Mutating a nanobody against a YafQ family toxin

The target was a YafQ family toxin from Desulfovibrionaceae, or possibly one domain of it, belonging to a type II toxin-antitoxin system. The site combined its N-terminal strand with neighboring helices, offering exposed backbone and hydrophobic side chains bordered by charges. All structures and outcomes here came from computer models, and none was measured in a lab.

Target sequence: MRFQFTRRFEQSFKKAHKRGKDIGKLEHIMDCIIQGQPLPPRCRDHLLEGNFKGVRECHVEPDWLLLYFQDADRIVFVDTGTHADLFR

Starting nanobody: QVKLEESGGGLVQAGGSLRLSCAASERLDDDAYMAWFRQAPGAEREFVAVIKWGGFISYYADSVKGRFTISRDNAKVTVYLQMNNLKREDTAVYFCAVIVGPTTSTRASEYDYWGQGTQVTVSS

Residues are numbered sequentially along each chain, with no antibody numbering scheme. A script chose the mutations, and each mutant was built on and compared with the template, the best design so far.

At the start, the nanobody's CDR2 lay against a helix, with F56 on the target's E10, F13 and K14, and I57 on its F5, F9, E10 and F13. In CDR3, T104 paired backbone to backbone with the target's F3, while E110 formed a salt bridge with the target's R2.

The first mutant combined Y33F in CDR1, F56Y in CDR2 and I99W in CDR3, and was predicted to bind much worse. Y33 had packed on the target's F5, F56 had rested on the helix, and I99 had grazed the target's R2. The model could not place the mutant reliably, so no new contacts could be read and no single mutation blamed.

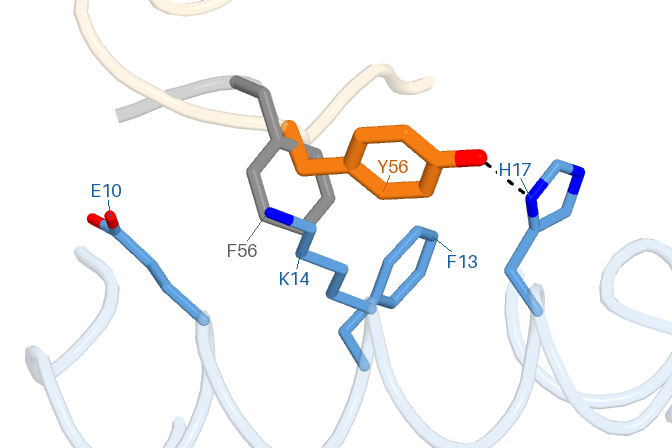
F56Y near the target's E10, F13, K14 and H17, with the old side chain gray, the new one orange and target residues blue. Dashes in these pictures mark polar contacts in a single prediction; a bond that most other predictions lack is treated as absent in the text.

With G55Y and Y59G in CDR2 and S105G in CDR3, predicted binding was far weaker. G55 and S105 had been marginal contacts, but Y59 had covered the target's F3, D31 and I34. No dependable pose emerged. Glycine plausibly left that patch bare, though a bulky tyrosine at 55 could also have interfered.

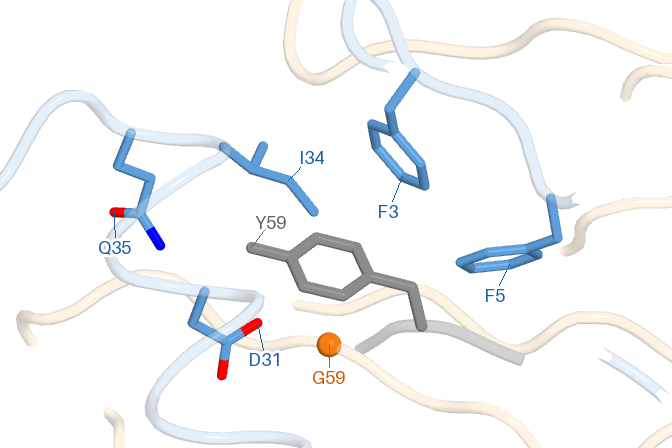
Y59G near the target's F3, F5, D31, I34 and Q35.

F56I, I99L and T103L together were expected to reduce affinity sharply. The docking became uncertain, leaving only the old contacts as clues. Isoleucine removed the flat ring lying on the target's F13, and leucine at 103 in CDR3 lacked the hydroxyl that probably made the hydrogen bond to the target's R2.

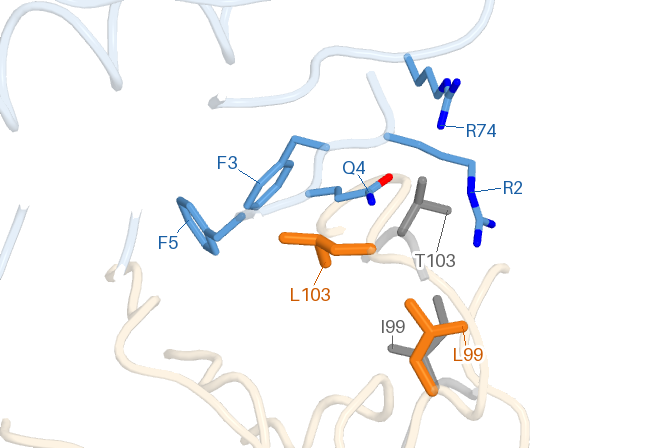
T103L and I99L, laid onto the template's pose, with the target's R2, F3, Q4, F5 and R74.

The CDR3 pair S105T and T106L was predicted to bind better. T106 had only brushed the target's F3, whereas L106 packed on both its F3 and I34. Position 105 remained peripheral, and F56 and Y59 lost their packing on the target's K14 and F3, respectively. Leucine reaching a hydrophobic patch seemed the likeliest explanation, although it was not tested alone. This mutant became the template.

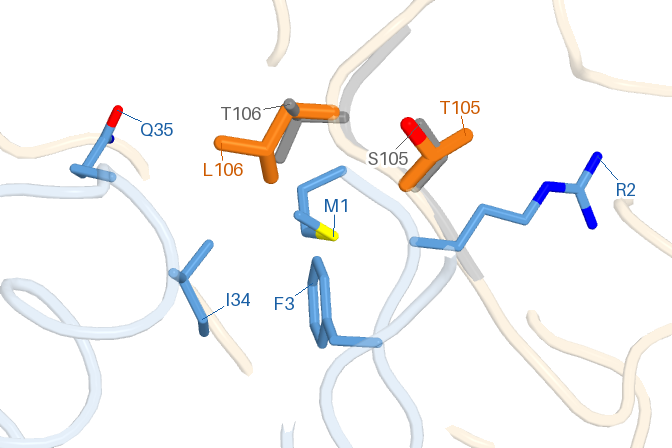
T106L and S105T beside the target's M1, R2, F3, I34 and Q35.

Next came F56Y, T105F and L106I, for which predicted binding was much weaker. With no trustworthy pose, the cause stayed open. Isoleucine branches closer to the backbone than leucine and might have fitted the target's F3 and I34 poorly, but the other mutations added a large ring near its N-terminus and a hydroxyl near its F13.

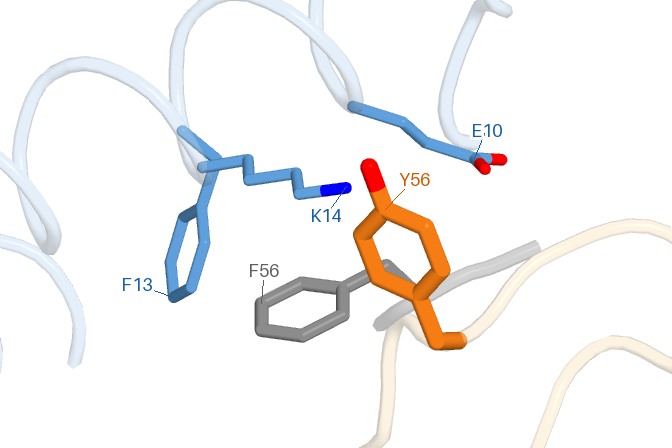
F56Y, laid onto the template's pose, with the target's E10, F13 and K14.

A mutant carrying Y33F and the CDR3 mutations P102S and T104D was predicted to bind far worse. In this template Y33 hydrogen-bonded to the backbone of the target's F5, presumably through the hydroxyl that phenylalanine lacks. P102 had only skimmed the target's Q4, while T104 had packed on its F3, an unwelcoming neighbor for a charge. The model settled on no convincing arrangement.

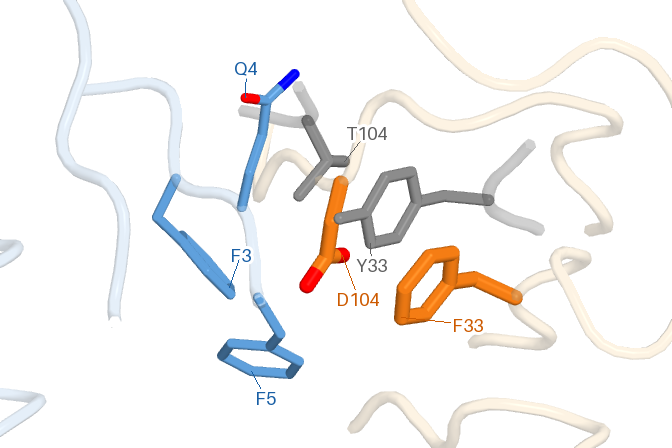
T104D and Y33F along the target's F3, Q4 and F5.

Combining Y33F, Y59D and L106H was expected to reduce affinity greatly. Y59 now hydrogen-bonded to the target's D31 and, like L106, packed on its I34. The mutant's position was unresolved, but aspartate risked repelling that acid, and histidine offered a more polar surface to the hydrophobic patch.

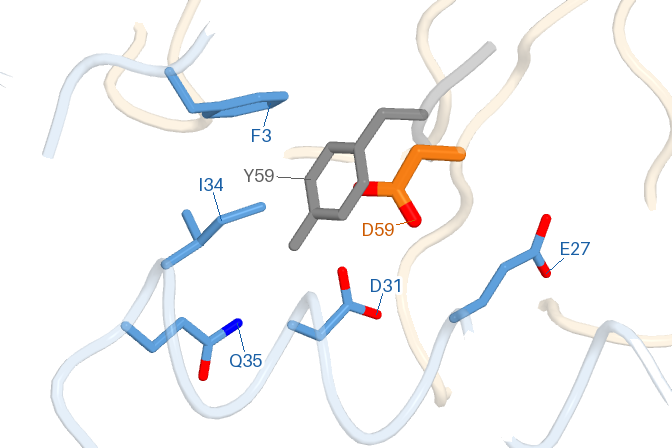
Y59D near the target's F3, E27, D31, I34 and Q35.

P102E and Y111F, both in CDR3, left predicted binding essentially unchanged. Glutamate touched the target's Q4 as lightly as proline had, and neither ring at 111 made lasting contact. Both positions appeared tolerant, and the template was kept.

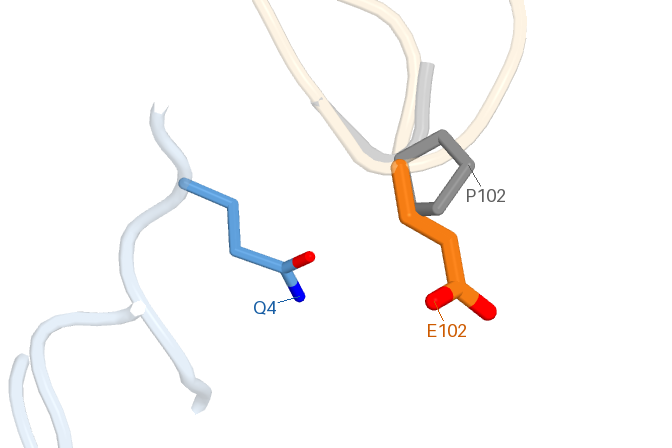
P102E beside the target's Q4.

For I99W with T104D, predicted binding was far weaker. Each had appeared in an earlier mutant, and once more the complex could not be modelled with confidence. Tryptophan may have crowded the area near the target's R2, or aspartate may have disturbed the strand pairing with its F3.

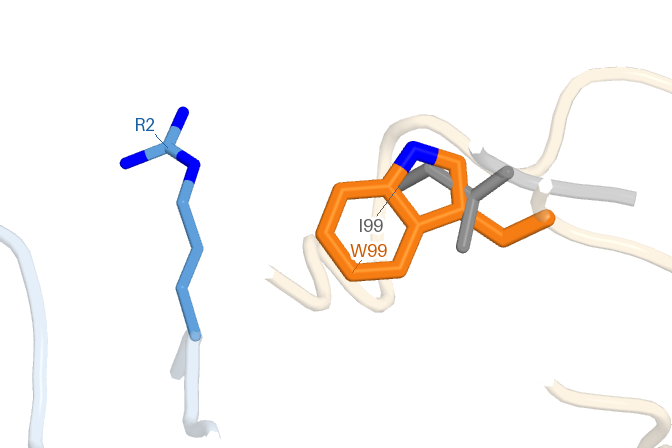
I99W beside the target's R2.

Y59F, T105V and L106Q were predicted to make the nanobody bind much worse. No reliable pose was found. Phenylalanine kept the ring at 59 but lacked a hydroxyl for the target's D31, valine removed another hydroxyl near its N-terminus, and glutamine brought a polar amide to the spot where leucine had met its F3 and I34.

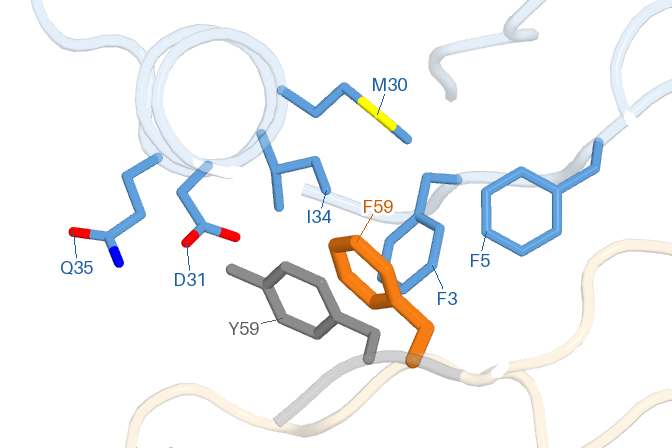
Y59F near the target's F3, F5, M30, D31, I34 and Q35.

A32D in CDR1, S58A in CDR2 and P102S were together expected to enhance affinity. Positions 32 and 58 had no persistent target contact before or after, and serine grazed the target's Q4 just as proline had. F56 regained the target's K14, but several contacts disappeared, including the salt bridge from the nanobody's K52 to the target's E10. The contacts did not explain the gain. All three mutations entered the template.

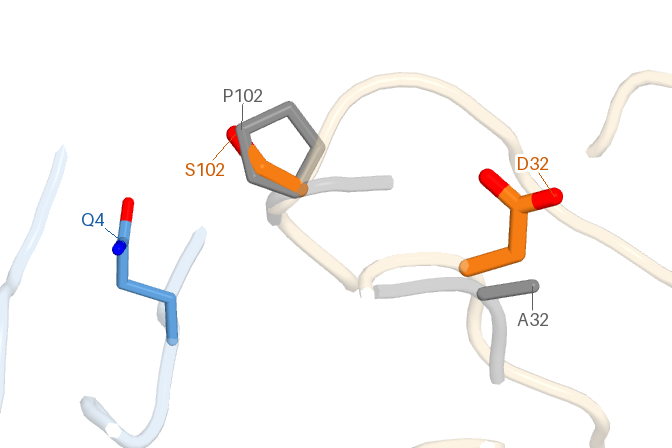
P102S and A32D, with the target's Q4.

The pairing of Y33T and G55T was predicted to bind far worse. Y33 had packed on the target's Q4 and bonded to the backbone of its F5, while G55 had sat at the edge of its E10. The new pose was too uncertain to read. Threonine was probably too short to stand in for tyrosine, and may have been awkward in place of a flexible glycine.

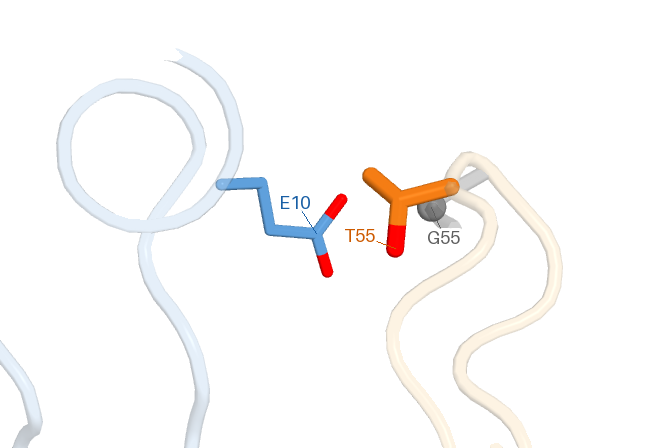
G55T, laid onto the template's pose, with the target's E10.

Three CDR3 mutations, I99V, T103K and R107K, were expected to reduce affinity substantially. K103 still packed on the target's R2 and Q4, but lost threonine's hydrogen bond to R2 and brought a positive charge close to the target's R74. Positions 99 and 107 lost their faint contacts with the target's R2 and M1. A lysine among arginines was a plausible source of the loss.

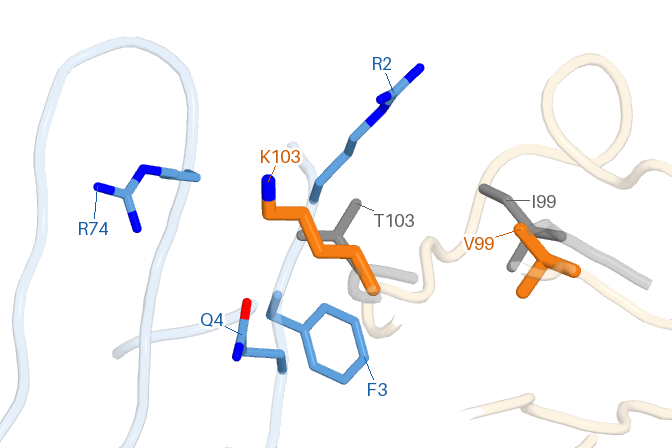
T103K and I99V near the target's R2, F3, Q4 and R74.

Predicted binding was also much weaker with K52D and G55A in CDR2 plus T103F. K52 had hydrogen-bonded to the backbone of the target's F5, whereas D52 put a negative charge near its E10. F103 packed on the target's R2 without hydrogen-bonding to it, and F56 lost its backbone bond to the target's E10 and its packing on K14. Gains such as A55 packing on the target's E10 apparently could not offset the repulsion and lost bonds.

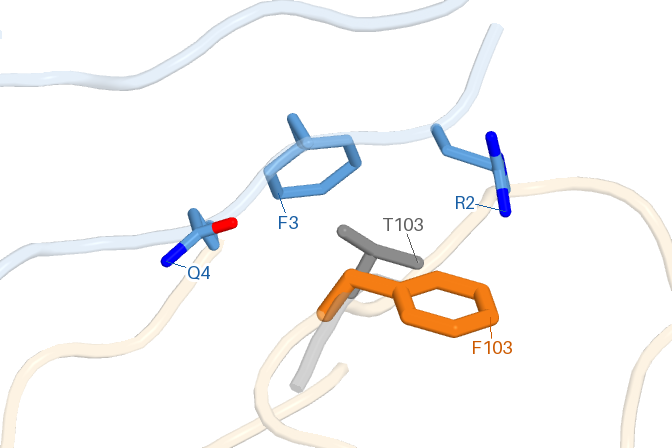
T103F beside the target's R2, F3 and Q4.

The mutant with M34I in CDR1, K52R and V100T in CDR3 was predicted to bind better. R52 traded lysine's bond to the backbone of the target's F5 for a salt bridge with its E10. This put R52 near the target's similarly charged R7, but the nanobody's D31 gained a salt bridge with that arginine. Position 34 stayed off the interface, and position 100 still only brushed the target's R2. The charge pairs probably helped, though no mutation was isolated, and this became the template.

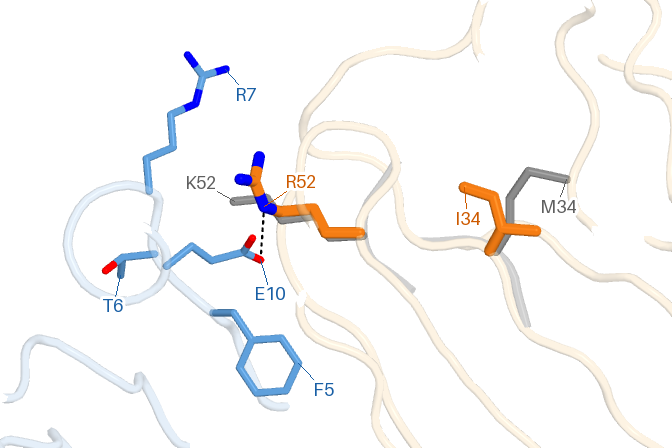
K52R and M34I, with the target's F5, T6, R7 and E10.

In CDR1, D30A with Y33T was expected to reduce affinity by a wide margin. D30 had been only lightly in touch with the target's R7 and Y33 had bonded to the backbone of its F5, but neither replacement kept a stable contact. The salt bridge from the nanobody's D31 to the target's R7 also vanished, as did F56's backbone bond to the target's E10. Y59 regained the target's F3, but the wider losses suggested that CDR1 had been steadying neighboring contacts.

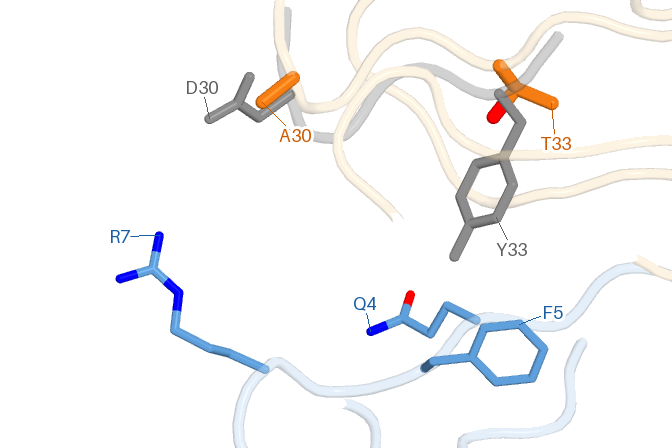
Y33T and D30A near the target's Q4, F5 and R7.

The best design overall therefore carried A32D, M34I, K52R, S58A, V100T, P102S, S105T and T106L. It was predicted to bind far better than the starting nanobody, with a confidently modelled interface.

Final nanobody: QVKLEESGGGLVQAGGSLRLSCAASERLDDDDYIAWFRQAPGAEREFVAVIRWGGFIAYYADSVKGRFTISRDNAKVTVYLQMNNLKREDTAVYFCAVITGSTTTLRASEYDYWGQGTQVTVSS

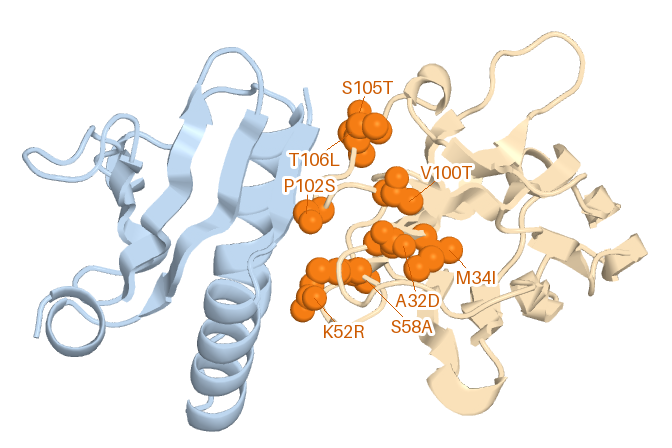
The final complex, with the target pale blue, the nanobody pale orange and side chains that differ from the start as orange spheres.

For this target, the predictions favored a binder that followed the N-terminal strand and covered the hydrophobic surface beside it. Along the strand, that meant threonines at 103, 104 and 105, bonding to the target's R2, F3 and M1, and a tyrosine at 33 reaching the backbone of its F5. On the hydrophobic surface, it meant F56 and the never-mutated I57 over the target's F13, L106 on its F3 and I34, and Y59 packing on its I34 while hydrogen-bonding to its D31 and Q35.

Around the rim, the models favored complementary charges: the nanobody's R52 for the target's E10, its D31 for the target's R7, and its E110 for the target's R2. Position 102 accepted varied side chains. The predictions argued against acids at 52, 59 or 104, lysine or large hydrophobic residues at 103, polar replacements for L106, and replacing Y33, G55, F56, Y59 or I99. Because mutations always came in groups, these cautions applied more firmly to the combinations than to any one substitution.